The target is a DNA-binding protein from Actinomycetes, and the sequence below may be only one of its domains.

Target sequence: MDANVIASLDPIRLAGARCAECGTTTFPAQADCPRCARRTMNRIELPTEGVLWTWTTQTFQPKAPYAAPSTGFEPFPVGYVDLGDVIVEARLEADPEALRVGTRMRLVPLTLLVDGGQPVIGYAFAPATGGSA

The site is a sheet edge with its neighbouring loops. Its strands supply W53, Y80 and I87, which are greasy or aromatic, along with charged D82 and E89. The loops add F27, Q30, P34, R35, D85 and R100, among others.

The binder is a nanobody, a single antibody domain that grips mainly through three loops, CDR1 to CDR3. Residues of both proteins are numbered sequentially along the chains shown.

Starting binder: QVQLVESGGGLVQAGGSLRLSCAASGYTDYIVNMGWYRQAPGKERELVAGIDAGDGGTYYADSVKGRFTISRDNAKNTVYLQMNSLKPEDTAVYYCAAIREDGPLIKYWGQGTQVTVSS

In the starting model, the binder's CDR3 did much of the work: L105 and I99 lay against the target's Y80 and I87, and K107 paired with D82. Binder Y59 (CDR2) and Y37 (framework) covered W53, while D62 formed a salt bridge with R100. Every structure and every outcome described here was computed; nothing was tested in the lab.

The first variant was Y59L/L105Y. Y59 had hydrogen-bonded to W53 and packed against W53, T54 and V101; L105 had sat on Y80 and I87. The complex formed by the target and the binder bearing Y59L/L105Y was predicted to be much looser than with the working design, which stayed unchanged. No trustworthy placement emerged for either new side chain, so the blame cannot be divided between them.

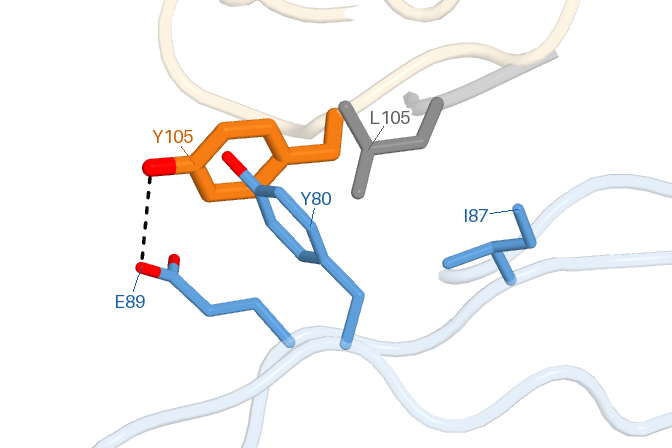
L105Y in close-up, with the old side chain in gray, the new one in orange and the target's Y80, I87 and E89 in blue. Each close-up shows one of several predicted models, with close polar atoms joined by dashes; the description keeps to bonds found in a majority of the models.

Next came G50L/P104Q. G50, in CDR2, had made no steady contact, and P104, in CDR3, had rested on T26. The variant bound the target about equally, probably, and was not carried forward. L50 reached W53, and Q104 hydrogen-bonded to Q30 and the backbone of F27. The binder also shifted, however, and Y37 and L47 lost their packing on W53, so gains and losses may have offset each other.

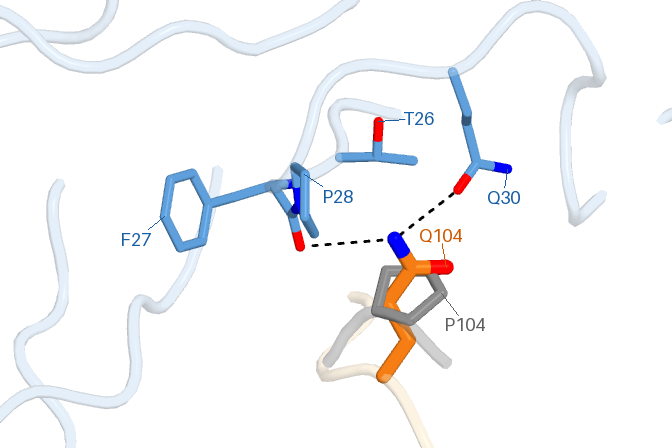
P104Q in close-up, with the target's T26, F27, P28 and Q30.

M34V changed a CDR1 residue that only grazed W53. The replacement was predicted to make binding no different, and the working design stood. V34 grazed W53 just as M34 had, which fits a swap of one greasy side chain for another at the margin of the interface.

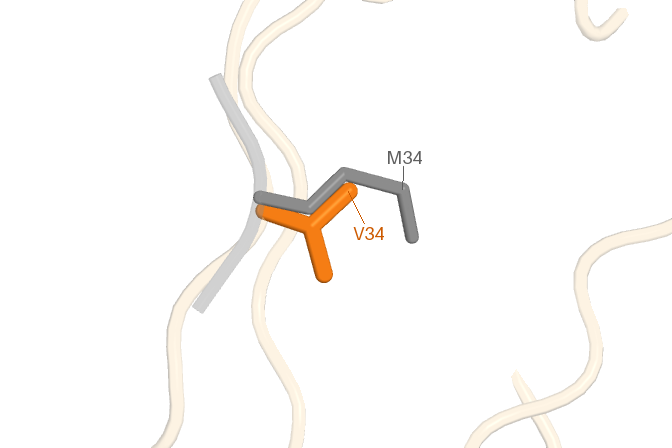
M34V in close-up, where no target residue is close enough to be drawn.

G35R placed a long, charged side chain in CDR1, where G35 had come only marginally near W53. The complex with this variant was predicted to be looser than with the working design, which was kept. R35 could not be placed reliably; its bulk and charge probably suited this spot poorly.

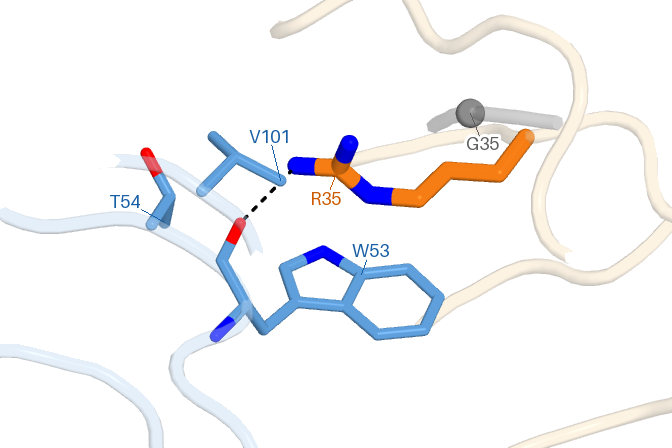
G35R in close-up, with the target's W53, T54 and V101.

N33P replaced a CDR1 asparagine that had hydrogen-bonded to W53. The variant bound the target about equally, probably, so the working design did not change. P33 lost that hydrogen bond but packed on W53 instead. Elsewhere, D62 lost its salt bridge with R100 while D52 gained packing on V101, another apparent trade.

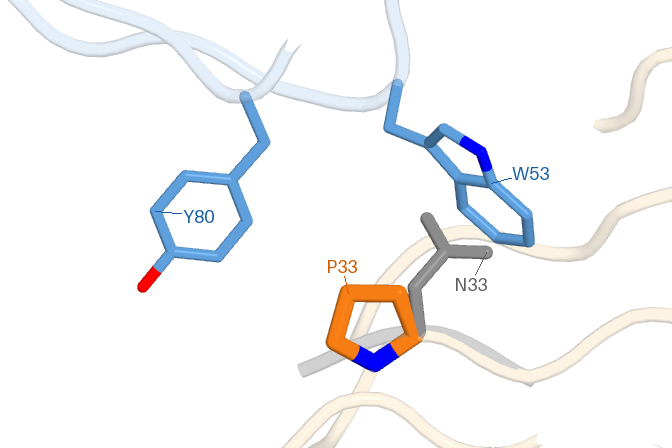
N33P in close-up, with the old binder laid onto the new pose and the target's W53 and Y80 shown.

L105G returned to the CDR3 leucine on Y80 and I87, this time alone. The replacement was predicted to make binding much weaker, and it was dropped. The binding pose could no longer be modelled with confidence. Glycine has no side chain to cover those two residues, which is the likely reason.

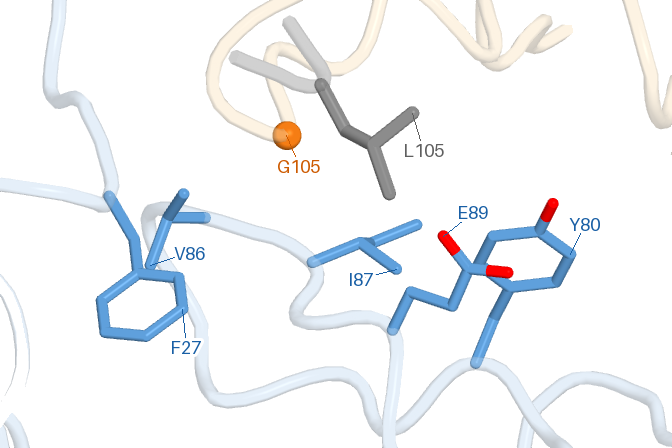
L105G in close-up, with the target's F27, Y80, V86, I87 and E89.

L105V tested a milder change at the same place, keeping a greasy side chain but a shorter one. The complex with this variant was predicted to be much looser than with the working design, which again stayed. The pose was uncertain here too. Being greasy was apparently not enough; leucine's extra reach probably mattered.

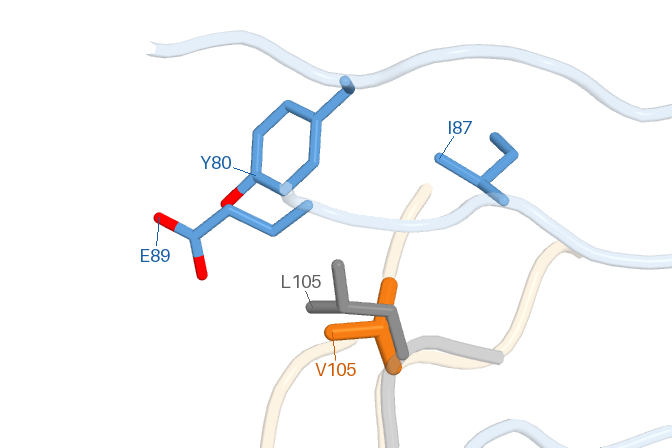
L105V in close-up, with the target's Y80, I87 and E89.

G50Y put a large aromatic ring in CDR2, where G50 had touched nothing steadily. The variant bound the target worse, probably, and was set aside. Y50 had no dependable position. A ring this large may have been hard to fit beside W53 and T54, although L50 had been tolerated alongside P104Q.

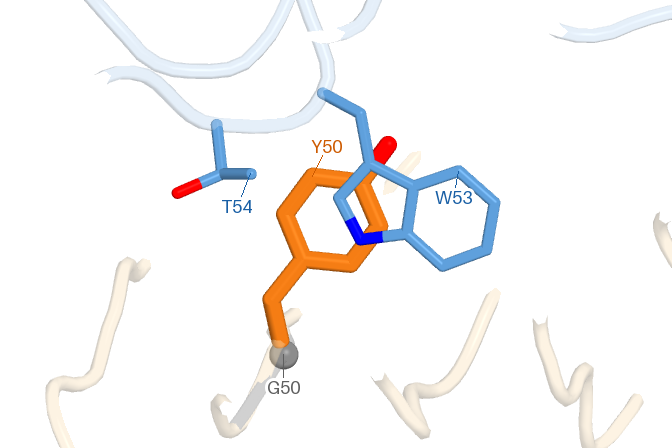
G50Y in close-up, laid onto the earlier design's pose, with the target's W53 and T54.

E101R reversed the charge of a CDR3 residue that had made no steady contact. The replacement was predicted to make binding stronger, and R101 became part of the working design. It formed a salt bridge with the target's E89. Opposite charges attract, whereas the old glutamate carried the same charge as E89.

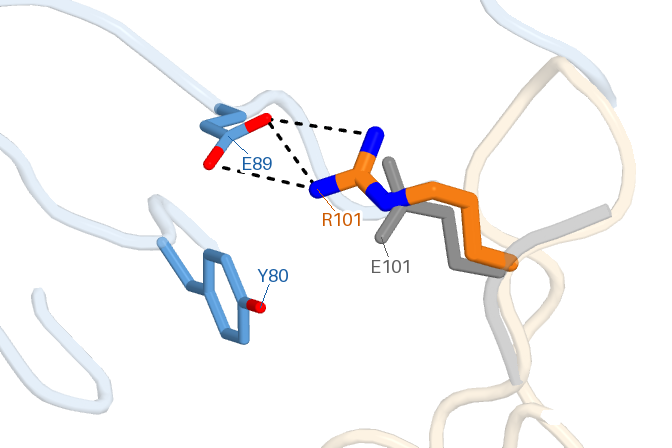
E101R in close-up, with the target's Y80 and E89.

L105R/Y108L altered two CDR3 residues: L105, still on Y80 and I87, and Y108, which only skimmed the target's R35. The complex with this variant was predicted to be much looser than with the working design, which was retained. Neither new side chain could be placed confidently. A charged arginine is a poor match for a greasy contact, but Y108L may have contributed.

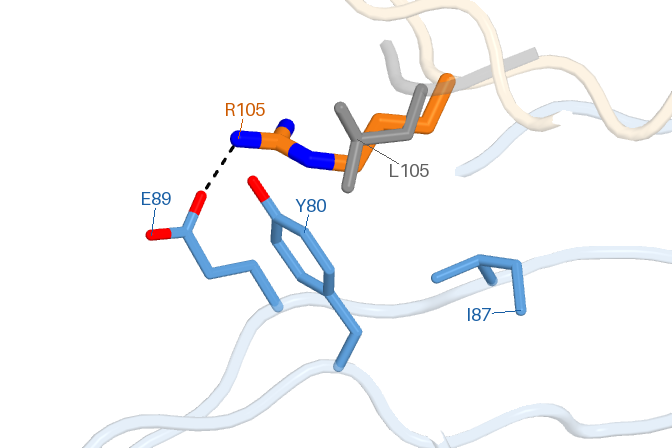
L105R in close-up, with the target's Y80, I87 and E89.

M34V was then repeated, now in a binder carrying R101. M34 still only brushed W53. The variant bound the target about equally, probably, and the working design kept its methionine. V34 brushed W53 in the same way, so the earlier reading held in the new background.

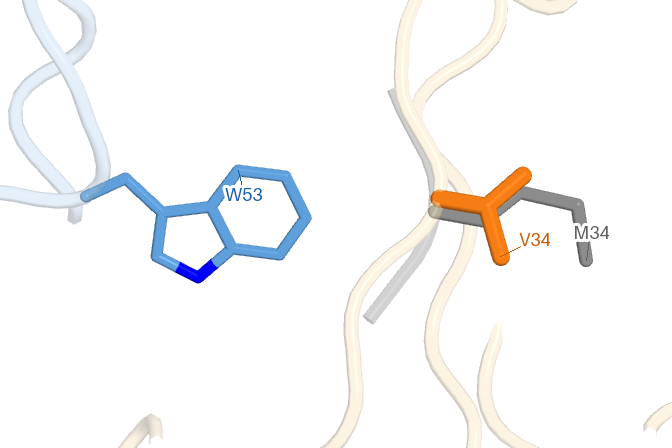
M34V in close-up in the binder carrying R101, with the target's W53.

M34V/P104I combined that replacement with one in CDR3, where P104 had packed on T26 and Q30. The pair was predicted to make binding much stronger, and both replacements were carried forward. I104 kept T26 but lost Q30, while R101 gained a hydrogen bond to Y80 and A97 gained packing on W53. Because M34V alone had just made no difference in this same background, the gain probably depended on P104I, perhaps through isoleucine's larger greasy surface.

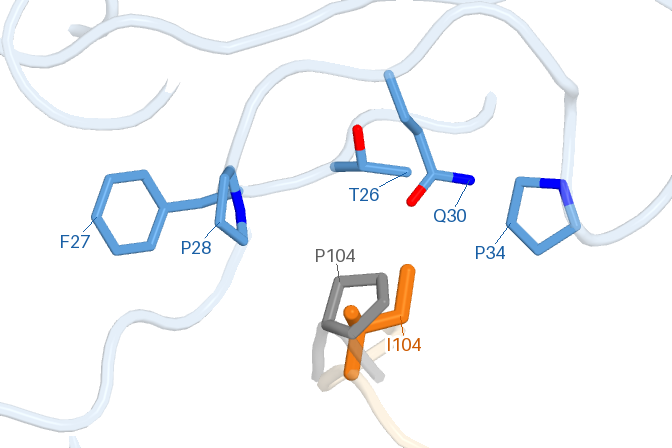
P104I in close-up, with the target's T26, F27, P28, Q30 and P34.

K107R exchanged one positively charged CDR3 residue for another. K107 had formed a salt bridge with D82, hydrogen-bonded to the backbone of G84 and packed on D82 and I87. The complex with this variant was predicted to be much looser than with the working design, so lysine stayed. Yet R107 kept the salt bridge, the hydrogen bond and the packing on I87. Some contacts with W53 were lost elsewhere, but the contacts do not really explain so large a drop.

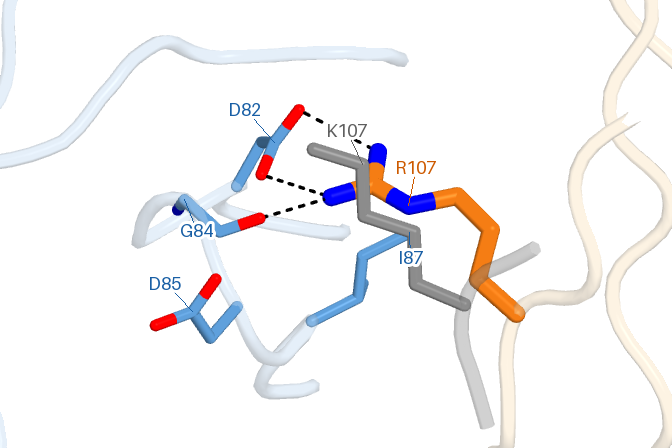
K107R in close-up, with the target's D82, G84, D85 and I87.

R101K/L105D changed the arginine bound to E89 and Y80 together with the leucine on Y80 and I87. The variant bound the target much worse, probably, and was rejected. Neither new residue had a reliable position. A charged aspartate would sit badly against a greasy patch, though this pair alone cannot separate the two effects.

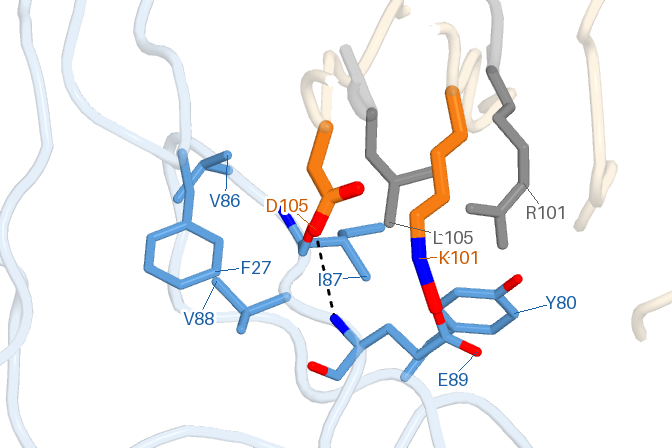
L105D and R101K in close-up, with the target's F27, Y80, V86, I87, V88 and E89.

N33T/Y59N/R101Y touched three loops. N33 had packed on W53 and Y80, Y59 on W53, T54 and V101, and R101 had held E89 and Y80. The trio was predicted to make binding much weaker, and the working design remained. T33 kept its contacts. N59 lost W53 but hydrogen-bonded to T54, and Y101 touched nothing steadily. The lost salt bridge and the smaller side chain at 59 are both plausible causes.

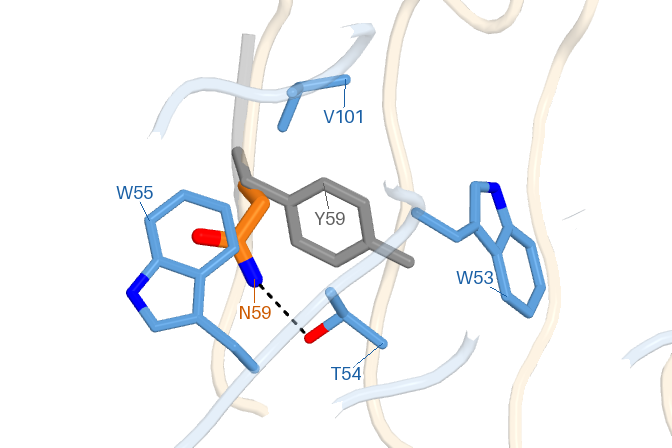
Y59N in close-up, with the target's W53, T54, W55 and V101.

Y59R/R101K/I106V revisited two of those positions and added I106, a CDR3 residue packed on T24 and P34. The complex with this variant was predicted to be no different from the working design, which did not change. R59 gave up W53 but engaged T54, W55 and V101; K101 kept the salt bridge with E89; V106 made only marginal contact. The retained charge pairing may have helped offset the losses.

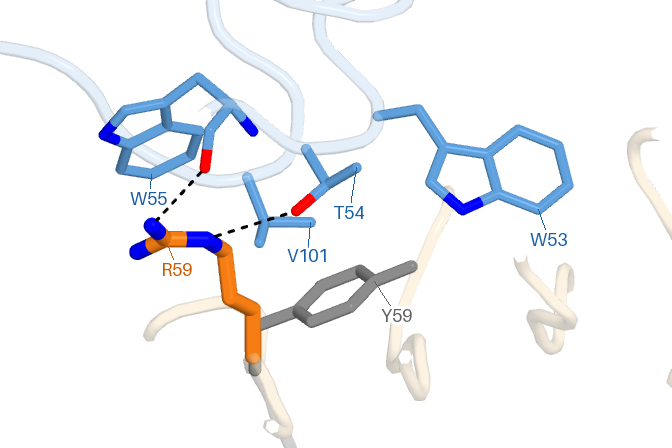
Y59R in close-up, with the target's W53, T54, W55 and V101.

N33H/R100W/I106L kept Y59 and R101 as they were. N33 had packed on W53 and Y80, R100 had made no steady contact, and I106 had packed on T24 and P34. The variant bound the target better, probably, and all three replacements entered the working design. H33 stayed on W53 and Y80, W100 still touched nothing steadily, and L106 kept only P34, while L105 gained V88. These modest changes do not show which replacement helped.

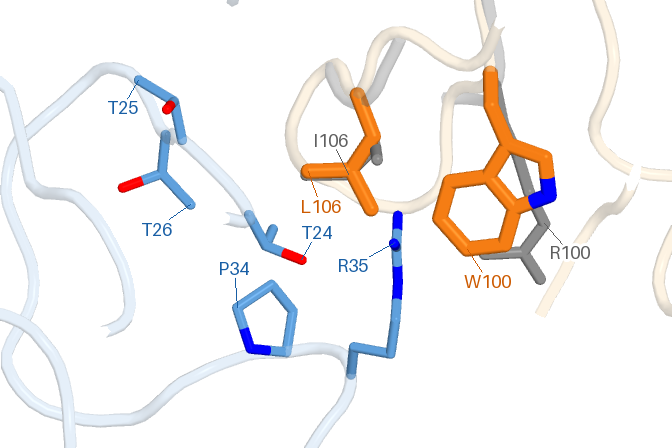
I106L and R100W in close-up, with the target's T24, T25, T26, P34 and R35.

K107H came back to the lysine held by D82, I87 and the backbone of G84. The replacement was predicted to make binding no different, so K107 was kept. H107 replaced the salt bridge with a hydrogen bond to D82, kept its bond to G84's backbone and packed on D82, D85, V86 and I87. That broader packing may have made up for the weaker charge pairing.

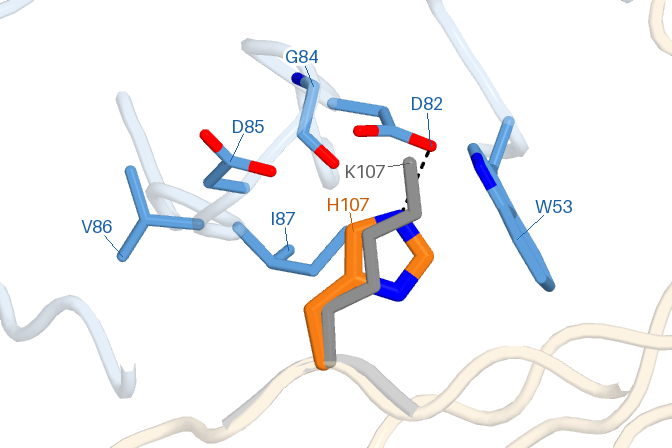
K107H in close-up, with the target's W53, D82, G84, D85, V86 and I87.

The best design overall therefore carried N33H, M34V, R100W, E101R, P104I and I106L, and was predicted to bind much more strongly than the starting binder.

Final binder: QVQLVESGGGLVQAGGSLRLSCAASGYTDYIVHVGWYRQAPGKERELVAGIDAGDGGTYYADSVKGRFTISRDNAKNTVYLQMNSLKPEDTAVYYCAAIWRDGILLKYWGQGTQVTVSS

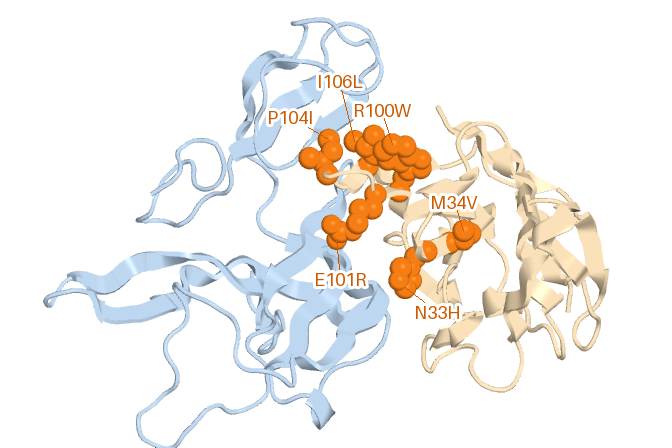
The whole final complex, with the target in pale blue, the binder in pale orange and the side chains that differ from the start as orange spheres.

What the predictions favored was a greasy CDR3 center flanked by well-matched charges. Position 105 wanted leucine against Y80 and I87: glycine and valine each failed alone, and tyrosine, arginine and aspartate failed in combinations. Position 104 favored isoleucine near T26. Position 101 wanted a positive charge facing E89; arginine served well, and lysine kept the salt bridge in a variant that held even. At 107, lysine and histidine both suited D82 and G84, but arginine was best avoided, for reasons the contacts leave unclear.

Around that center, the lessons were softer. Tyrosine at 59 covered W53, T54 and V101; arginine was tolerated there in a combination, while leucine and asparagine appeared only in combinations that failed. Position 33 accepted proline, and histidine arrived with a gain it shared with R100W and I106L. Position 106 stayed greasy throughout, with no clear favorite. Methionine and valine were interchangeable at 34. Large additions at 35 and 50 were risky, as G35R and G50Y showed, although leucine at 50 was tolerated in a pair. Y37, L47, D62 and I99 also made contacts in the final model, but none was varied, so their importance remains untested.